# Designing a minibinder against tRNA (guanine(46)-N(7))-methyltransferase

The target is tRNA (guanine(46)-N(7))-methyltransferase from Bilateria.

Target sequence: MVQETGSISLPQKRYYRQRAHSNPIADHCFDYPAHPDDVDWQEMYPNITSDQCVEFADIGCGYGGFLVTLGEMFADRFAIGLEIRVKVSDYVMDRIKALRTLHPGKYNNIACLRTNAMKYLPNYFRKAQLDKMFFSLP

Starting binder: MVVVEWDALYEPVKEFLAAYRVLEKDEEKTGDEKRFKEALKRKLEEMLKKYSDPNVQGYLRGMLAYWASV

Backbone model:
Amino acid sequence: MVQETGSISLPQKRYYRQRAHSNPIADHCFDYPAHPDDVDWQEMYPNITSDQCVEFADIGCGYGGFLVTLGEMFADRFAIGLEIRVKVSDYVMDRIKALRTLHPGKYNNIACLRTNAMKYLPNYFRKAQLDKMFFSLP
Amino acid sequence: MVVVEWDALYEPVKEFLAAYRVLEKDEEKTGDEKRFKEALKRKLEEMLKKYSDPNVQGYLRGMLAYWASV
């Protein structure tokens, strides 16, 4: 969770932990688009235009360390982190929001999406869309 | 970190998802999540033997690591 009212700060990981005791790959309740064209990319990326697209995907992005690095390395290209664990993905979303607030004009090129990457990659990414796909190993 | 070319993966991903769908439907009937998870692992291992393309190998190993982490 982000810090309490009165200030903007980076979230603390200890409030966003999710153990692997549940079997999230057997979870049957994910929303997903029928086709990548149905995704509202502009909701996720404030400055994305119709002729731009996500080109880097970090599969199982965890708490977002590599995703943030990608965003800094490729500031003019868009990257997405995919994370199935709700508390972990919430951390990344809050982290990005805080980074954008603390550094105006930066980090608008990264976003996090909670989804089951074992099932839904073709629902989010067209053929020829991604430059690189990354798996962040535990 | 495993880096993979998405375009090499389209047919192998379809094969895996077809199997995933069948296994998921079976799990819905039985409630046996452990069997479902083990069957997904076995499918990934089977495909690792089938495909030689390094990008497909990277994807399948990435999915196995993801499977192990969740």
């Amino acid at each position: 969770m982000v810090q309490e009212t009165g200030s903007i700060s980076l979230p603390q990981k200890r409030y966003y932990r999710q153990r692997a005791h549940s079997n999230p790959i057997a979870d049957h309740c994910f929303d997903y688009p029928a086709h990548p064209d149905d995704v509202d990319w502009q909701e996720m990326y404030p400055n994305i235009t119709s002729d731009q697209c996500v080109e880097f995907a970090d599969i199982g992005c965890g708490y977002g360390g590599f995703l943030v690095t990608l965003g800094e390395m490729f500031a003019d290209r868009f990257a997405i982190g995919l994370e199935i664990r709700v508390k972990v993905s919430d951390y990344v979303m809050d982290r990005i929001k805080a980074l954008r607030t603390l550094h105006p004009g930066k980090y608008n090129n990264i976003a996090c999406l909670r989804t089951n990457a074992m099932k839904y990659l073709p629902n989010y990414f067209r053929k020829a869309q991604l430059d690189k796909m990354f798996f962040s190993l535990p | 970190m495993v880096v993979v070319e998405w375009d090499a993966l389209y047919e192998p991903v379809k094969e895996f998802l077809a199997a995933y769908r069948v296994l998921e439907k079976d799990e819905e009937k039985t409630g046996d999540e452990k069997r479902f998870k083990e069957a997904l692992k076995r499918k990934l291992e089977e495909m690792l033997k089938k495909y030689s393309d390094p990008n497909v190998q990277g994807y399948l190993r990435g999915m196995l690591a993801y499977w192990a982490s969740v």

All structures and binding effects described here come from calculation rather than experiment.

## 1. Position 63

What happens when the binder changes methionine 63 to tyrosine? Predicted binding is weaker, so the starting design remains the incumbent. Met63 rests against the target's Met118 and Phe135. Tyrosine keeps both, reaches Ile59 and Leu121, and hydrogen-bonds to the Ala117 backbone, but binder Ala65 loses target Leu137. The rigid ring may gain its contacts by displacing its own helix.

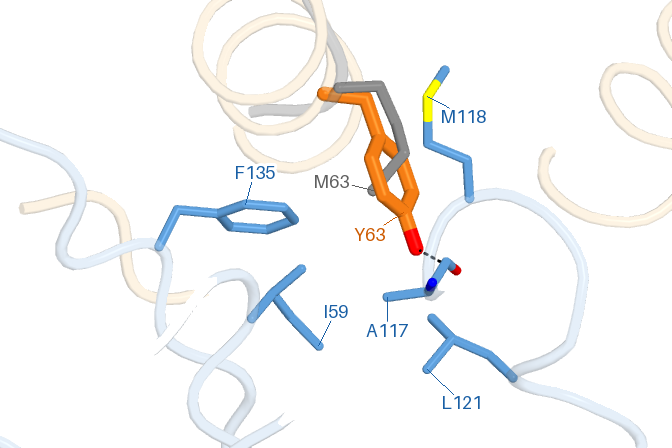
Methionine 63 to tyrosine, with the old side chain gray, the new one orange, and target residues including Met118 and Phe135 blue. Throughout, dashed lines are the polar contacts of just the one model drawn; only those that persist from model to model count as bonds in the text.

## 2. Position 5

Does changing glutamate 5 to asparagine matter? The calculation sees little difference, and the incumbent stays. Glu5 forms a salt bridge with target Lys132, whereas the shorter, neutral asparagine finds no lasting partner. That charge pair seems dispensable, although contacts also shift elsewhere.

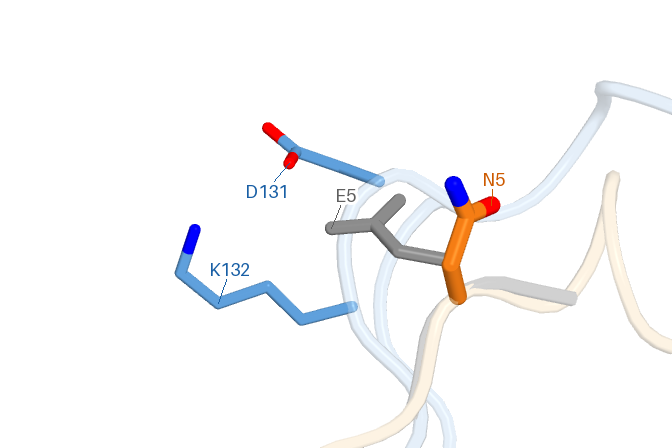
Glutamate 5 to asparagine, beside target Asp131 and Lys132.

## 3. Position 2

How does valine 2 to isoleucine fare? The modelled interaction gets much stronger, and this mutant becomes the incumbent. Both residues pair backbone to backbone with target Phe135 and lie against it, while only valine touches target Leu137. The contacts do not explain the gain. Isoleucine keeps the beta branching that suits a strand, and its extra carbon may improve the fit.

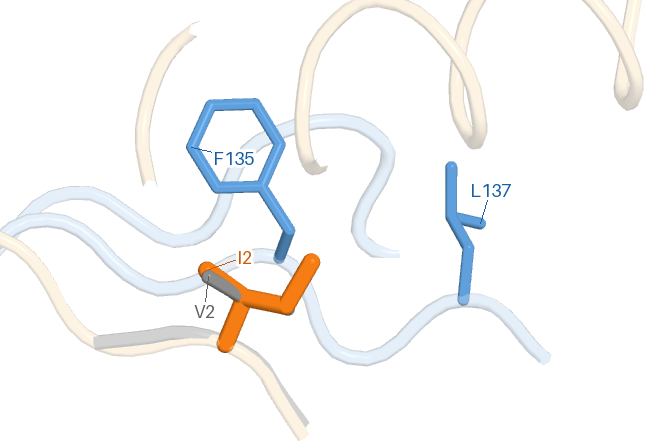
Valine 2 to isoleucine, with target Phe135 and Leu137.

## 4. Positions 2 and 33

What follows from isoleucine 2 to leucine together with glutamate 33 to tryptophan? The pair is strongly disfavored by the calculation and is dropped. Leu2 keeps target Phe135 and adds Leu137. Trp33 trades glutamate's contact with target Ala26 for Asn23, Pro24 and Ile25, while binder Tyr20, Phe36 and Lys37 lose contacts with that loop. The indole may crowd its neighbors, though leucine could share the blame.

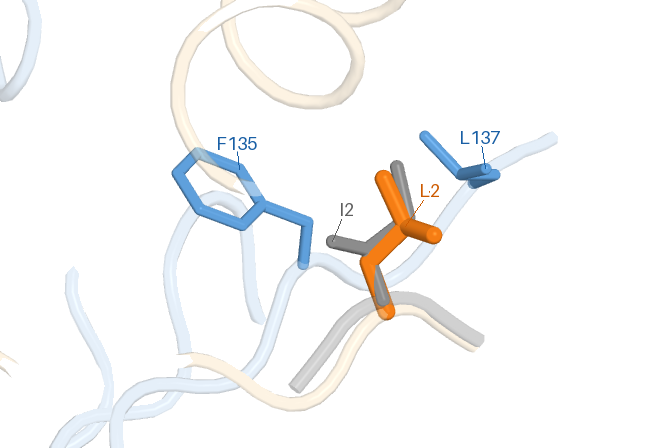
Isoleucine 2 to leucine, with target Phe135 and Leu137.

## 5. Positions 5 and 27

What about glutamate 5 to leucine with glutamate 27 to tyrosine? Predicted binding is about the same, so neither is kept. Leu5 gives up the salt bridge to target Lys132. Tyr27 exchanges a hydrogen bond to target His28 for contact with Ile25 and Ala26, and binder Tyr20 loses its bond to target Asn116. Gains and losses may cancel.

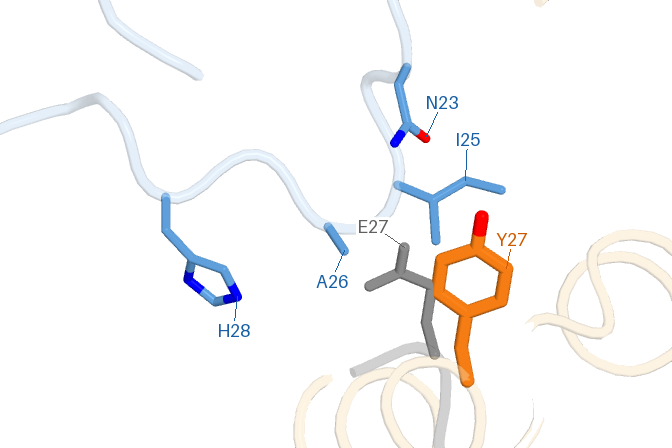
Glutamate 27 to tyrosine, near target Ile25, Ala26 and His28.

## 6. Positions 17 and 67

How does the binder respond to leucine 17 to glutamine plus tryptophan 67 to leucine? Predicted binding is stronger, and both replacements carry forward. Leu17 simply leans on target Lys119 and Pro122. Glutamine keeps Pro122 and hydrogen-bonds to Asn123 and the Lys119 backbone, suggesting that an amide suits this polar patch. Position 67 touches target Met118 either way, and binder Trp6 gains a backbone bond to target Asp131. Neither replacement can take sole credit.

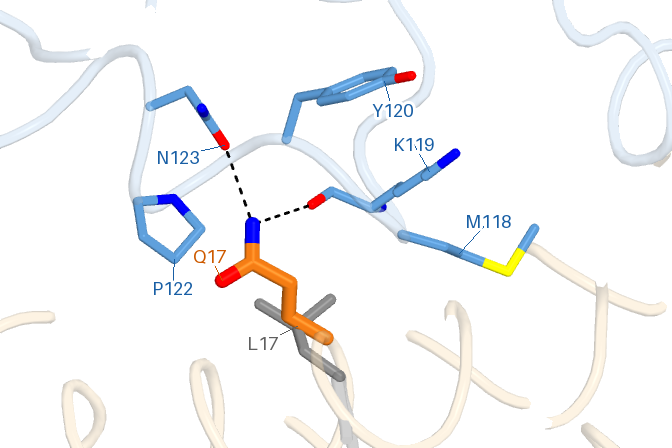
Leucine 17 to glutamine, with target Lys119, Pro122 and Asn123.

## 7. Positions 2 and 27

Where does isoleucine 2 to leucine lead when paired with glutamate 27 to arginine? The modelled interaction gets weaker, and the incumbent stands. Leu2 meets target Phe135 as isoleucine does. Arg27 hydrogen-bonds to the target's Ile25 backbone instead of His28, while binder Tyr20 loses its own bond to that backbone. Arginine may compete with Tyr20, or leucine may suit the strand less well.

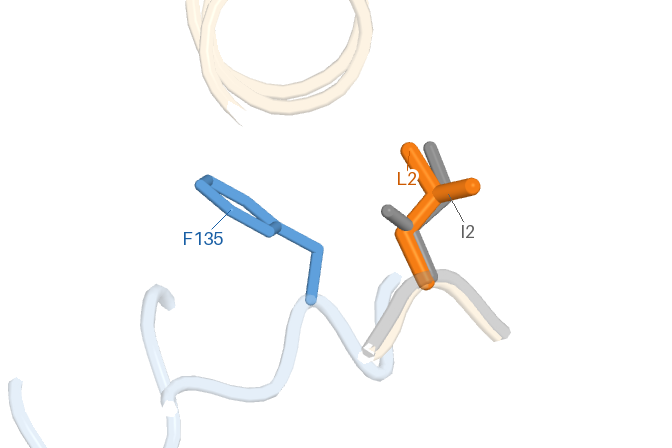
Isoleucine 2 to leucine, beside target Phe135.

## 8. Positions 3 and 66

What comes of valine 3 to phenylalanine with tyrosine 66 to tryptophan? Predicted binding is much weaker, so both are discarded. Phe3 retains target Lys132 and Phe134, and Trp66 adds target Ile84 to tyrosine's Gly60 and Met118. However, binder Trp6 loses its backbone bond to target Asp131, and binder Glu5 approaches that like charge. The extra bulk may distort the strand pairing.

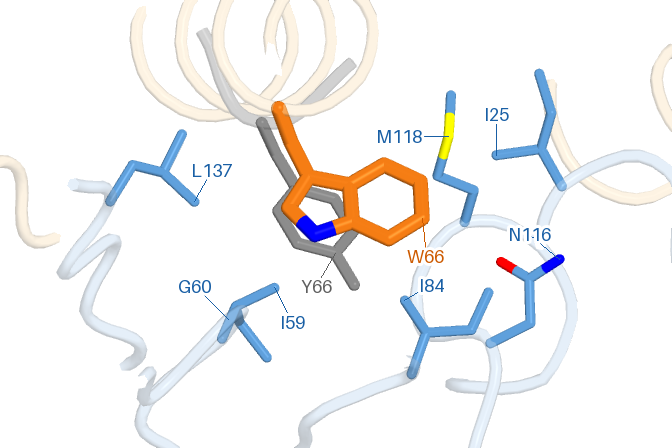
Tyrosine 66 to tryptophan, among target Gly60, Ile84 and Met118.

## 9. Positions 13 and 20

How do valine 13 to phenylalanine and tyrosine 20 to threonine perform together? The calculation heavily disfavors this mutant, leaving the incumbent in place. Phe13 extends beyond target Leu121 and Pro122 to Met118 and Lys119. Tyr20 covers those last two and hydrogen-bonds to target Asn116 and the Ile25 backbone, whereas short threonine only grazes the surface. Losing that reach is a plausible cause, as is crowding by Phe13.

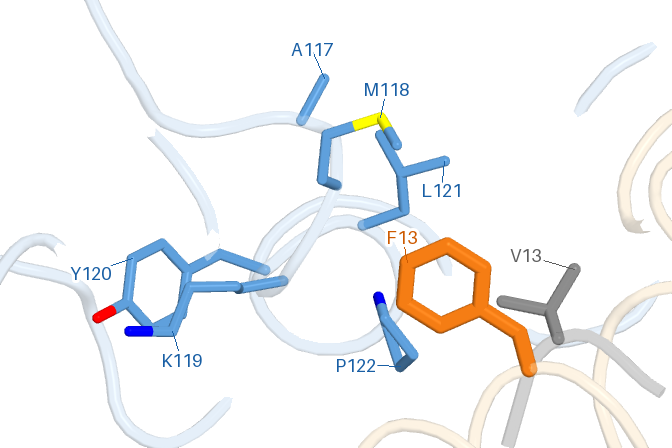
Valine 13 to phenylalanine, with target Met118, Lys119, Leu121 and Pro122.

## 10. Positions 2 and 66

What is the effect of isoleucine 2 to methionine alongside tyrosine 66 to glutamate? The modelled interaction weakens, and neither is retained. Met2 keeps target Phe135 and adds Leu137, but lacks beta branching. Glu66 still touches target Met118, reaches Ile59 and bonds to the Gly60 backbone. Placing a charge among these nonpolar residues may cost more than the bond returns.

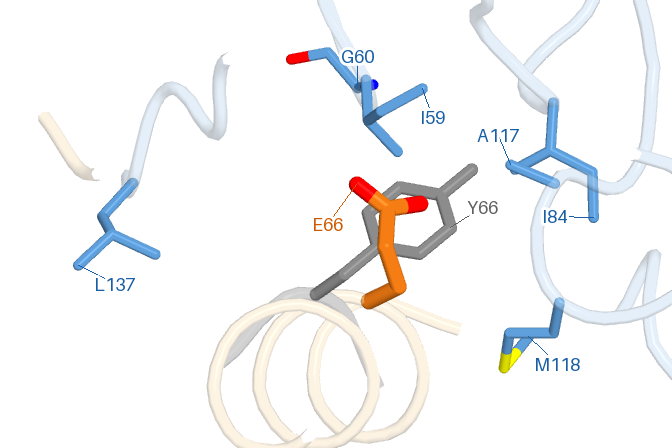
Tyrosine 66 to glutamate, near target Ile59, Gly60 and Met118.

## 11. Positions 37 and 66

And lysine 37 to valine with tyrosine 66 to isoleucine? Predicted binding is weaker, so the incumbent holds. Lysine's long chain reaches target Ile25, which valine does not. Ile66 leaves target Gly60 and Met118 for Ile59 and Phe135, and binder Trp6 loses its backbone bond to target Asp131. Either replacement could be responsible.

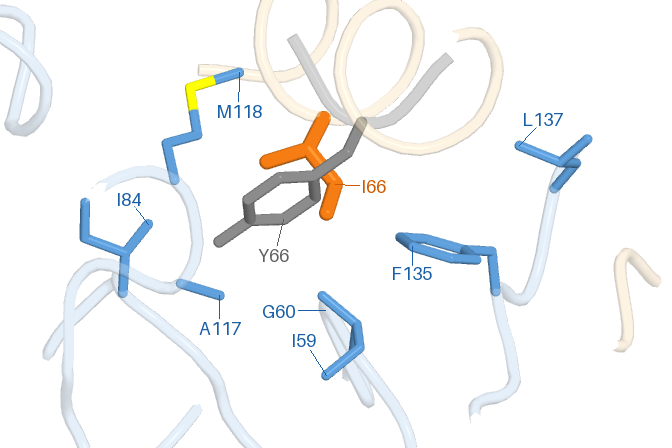
Tyrosine 66 to isoleucine, with target Ile59, Gly60, Met118 and Phe135.

## 12. Positions 21 and 33

Do arginine 21 to lysine and glutamate 33 to aspartate shift the balance? The modelled interaction is essentially unchanged, and the mutant is set aside. Lys21 settles against target Lys119, which arginine only brushes, and position 33 moves from target Ala26 to Asn23. Both replacements preserve charge, which may explain the tolerance.

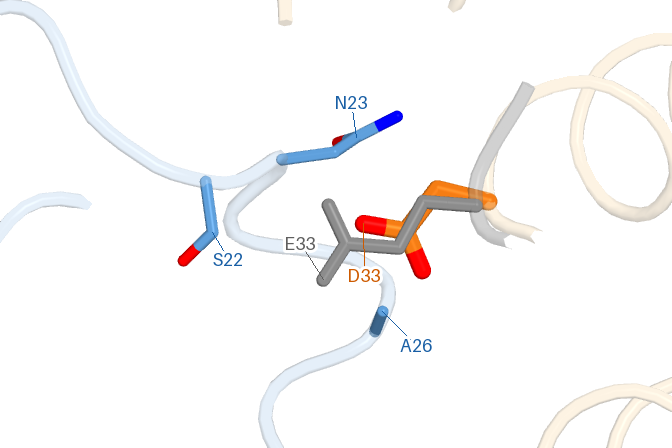
Glutamate 33 to aspartate, beside target Ser22, Asn23 and Ala26.

## 13. Positions 9 and 27

What does leucine 9 to valine do in company with glutamate 27 to tyrosine? This mutant is favored by the calculation and becomes the incumbent. Position 9 only skims target Met133 in either form. Tyr27 gives up glutamate's bond to target His28 to lie on Ala26 and hydrogen-bond to its backbone, a good use of a ring bearing a hydroxyl. Still, Tyr27 brings no net gain in mutant 5, so context or Val9 may matter.

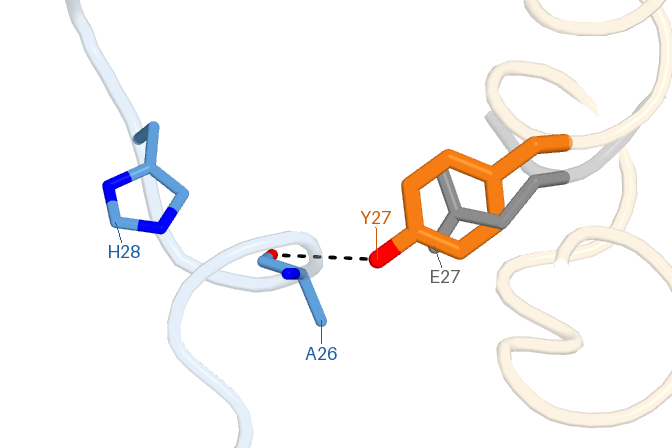
Glutamate 27 to tyrosine, with target Ala26 and His28.

## 14. Positions 63 and 69

How does methionine 63 to valine with serine 69 to glutamate compare? Predicted binding stays level, and the incumbent is kept. Val63 preserves the contacts with target Met118 and Phe135, suggesting that a small nonpolar group suffices. Glu69 swaps serine's backbone hydrogen bond to target Arg85 for contact with Pro138.

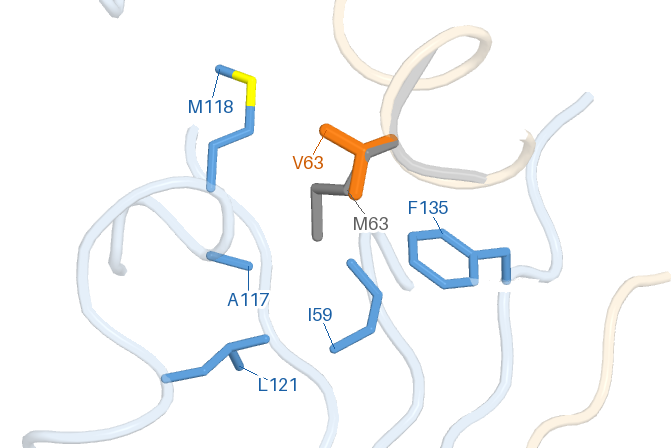
Methionine 63 to valine, near target Met118 and Phe135.

## 15. Positions 7 and 59

What results from aspartate 7 to serine plus tyrosine 59 to phenylalanine? The calculation has no clear preference, so neither carries forward. Position 7 makes only glancing contact before and after. Phe59 sits against target Met133 and Phe135 as tyrosine does, so the hydroxyl appears unnecessary.

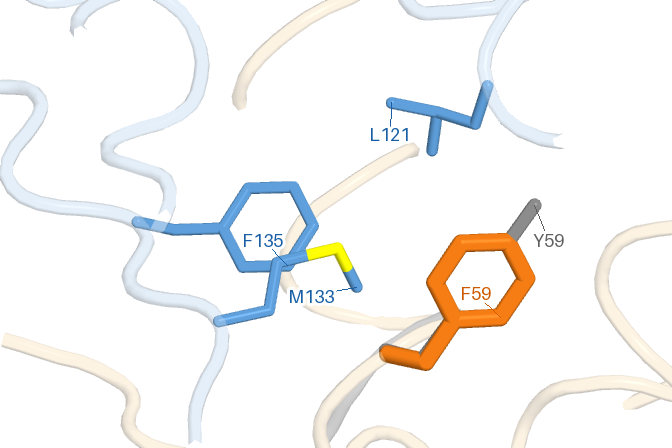
Tyrosine 59 to phenylalanine, with target Leu121, Met133 and Phe135.

## 16. Positions 21 and 34

Do two charge reversals, arginine 21 to glutamate and lysine 34 to glutamate, register? Predicted binding hardly moves, and the incumbent remains. Either residue at position 21 just brushes target Lys119, and neither at position 34 has a consistent partner. Both sites are probably too peripheral for charge to count.

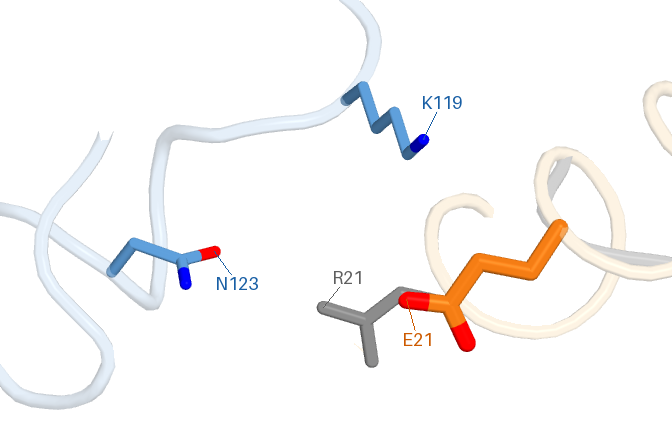
Arginine 21 to glutamate, beside target Lys119 and Asn123.

## 17. Positions 4 and 27

What if valine 4 to tyrosine accompanies tyrosine 27 to valine? The modelled interaction gets far weaker, and both are rejected. Tyr4 keeps the backbone bond to target Met133, but its side chain moves from that residue to Phe135. Val27 loses both the packing and the hydrogen bond at target Ala26. Two separate patches are disturbed, and their shares cannot be separated.

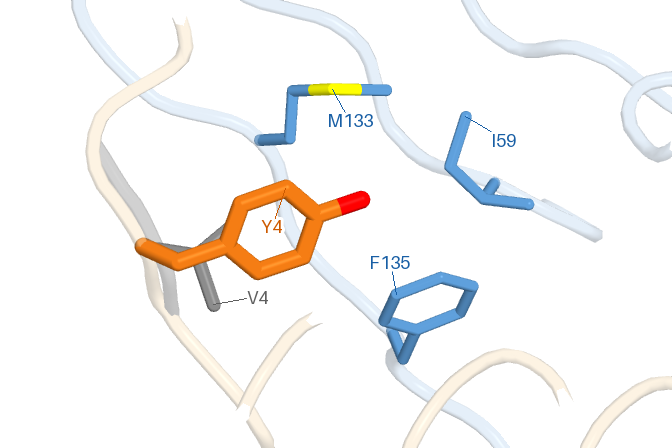
Valine 4 to tyrosine, with target Ile59, Met133 and Phe135.

## 18. Positions 7 and 66

How does aspartate 7 to serine work with tyrosine 66 to leucine? Predicted binding is roughly equal, so the incumbent stays. Ser7, like aspartate, scarcely meets the target. Tyr66 rests on target Gly60, Met118 and Leu137, while leucine touches this area only lightly. The ring thus seems inessential, though a new backbone bond from binder Val70 to target Asn23 may compensate.

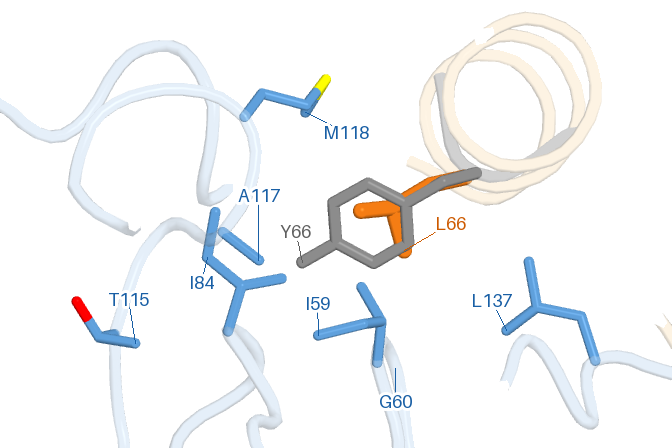
Tyrosine 66 to leucine, among target Gly60, Met118 and Leu137.

## The final design and what the target wants

Mutant 13 is the best overall, with predicted binding far stronger than at the start. It carries valine 2 to isoleucine, leucine 9 to valine, leucine 17 to glutamine, glutamate 27 to tyrosine and tryptophan 67 to leucine.

Final binder: MIVVEWDAVYEPVKEFQAAYRVLEKDYEKTGDEKRFKEALKRKLEEMLKKYSDPNVQGYLRGMLAYLASV

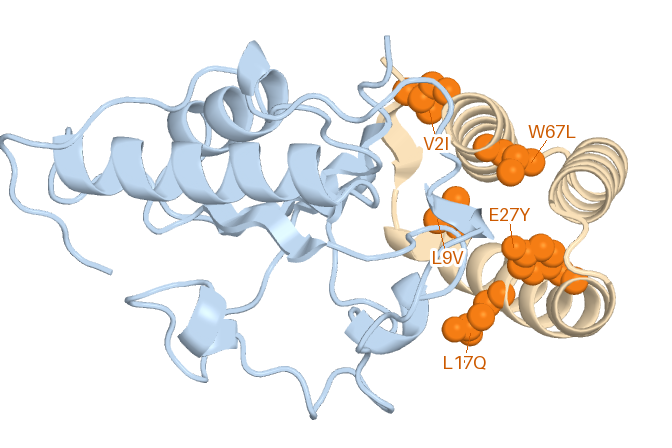
The final complex, with the target pale blue, the binder pale orange and side chains that differ from the start as orange spheres.

The predictions favor a binder strand paired with target Met133 and Phe135 and bearing compact, beta-branched side chains at positions 2 to 4. Ile2 is the only gain traced to a single replacement. Nearby, binder Trp6, never varied, lies among target Leu121, Phe125, Leu130 and Met133, and several disfavored mutants lose its backbone bond to Asp131.

Along the binder's first helix, the favored designs combine packing with hydrogen bonding: Gln17 at target Pro122 and Asn123, Tyr20 at Asn116 and Met118, and Tyr27 at Ala26. Facing target Met118, they accept methionine or valine at binder position 63 and tyrosine or leucine at 66. Binder positions 5, 7, 21 and 34 appear tolerant.

The calculations argue against tyrosine at 63. Less certainly, because the replacements come in pairs, they also discourage large rings at 3, 4, 13 and 33, leucine or methionine at 2, short side chains at 20, 27 and 37, and tryptophan, glutamate or isoleucine at 66. Touching more of the target does not by itself strengthen predicted binding.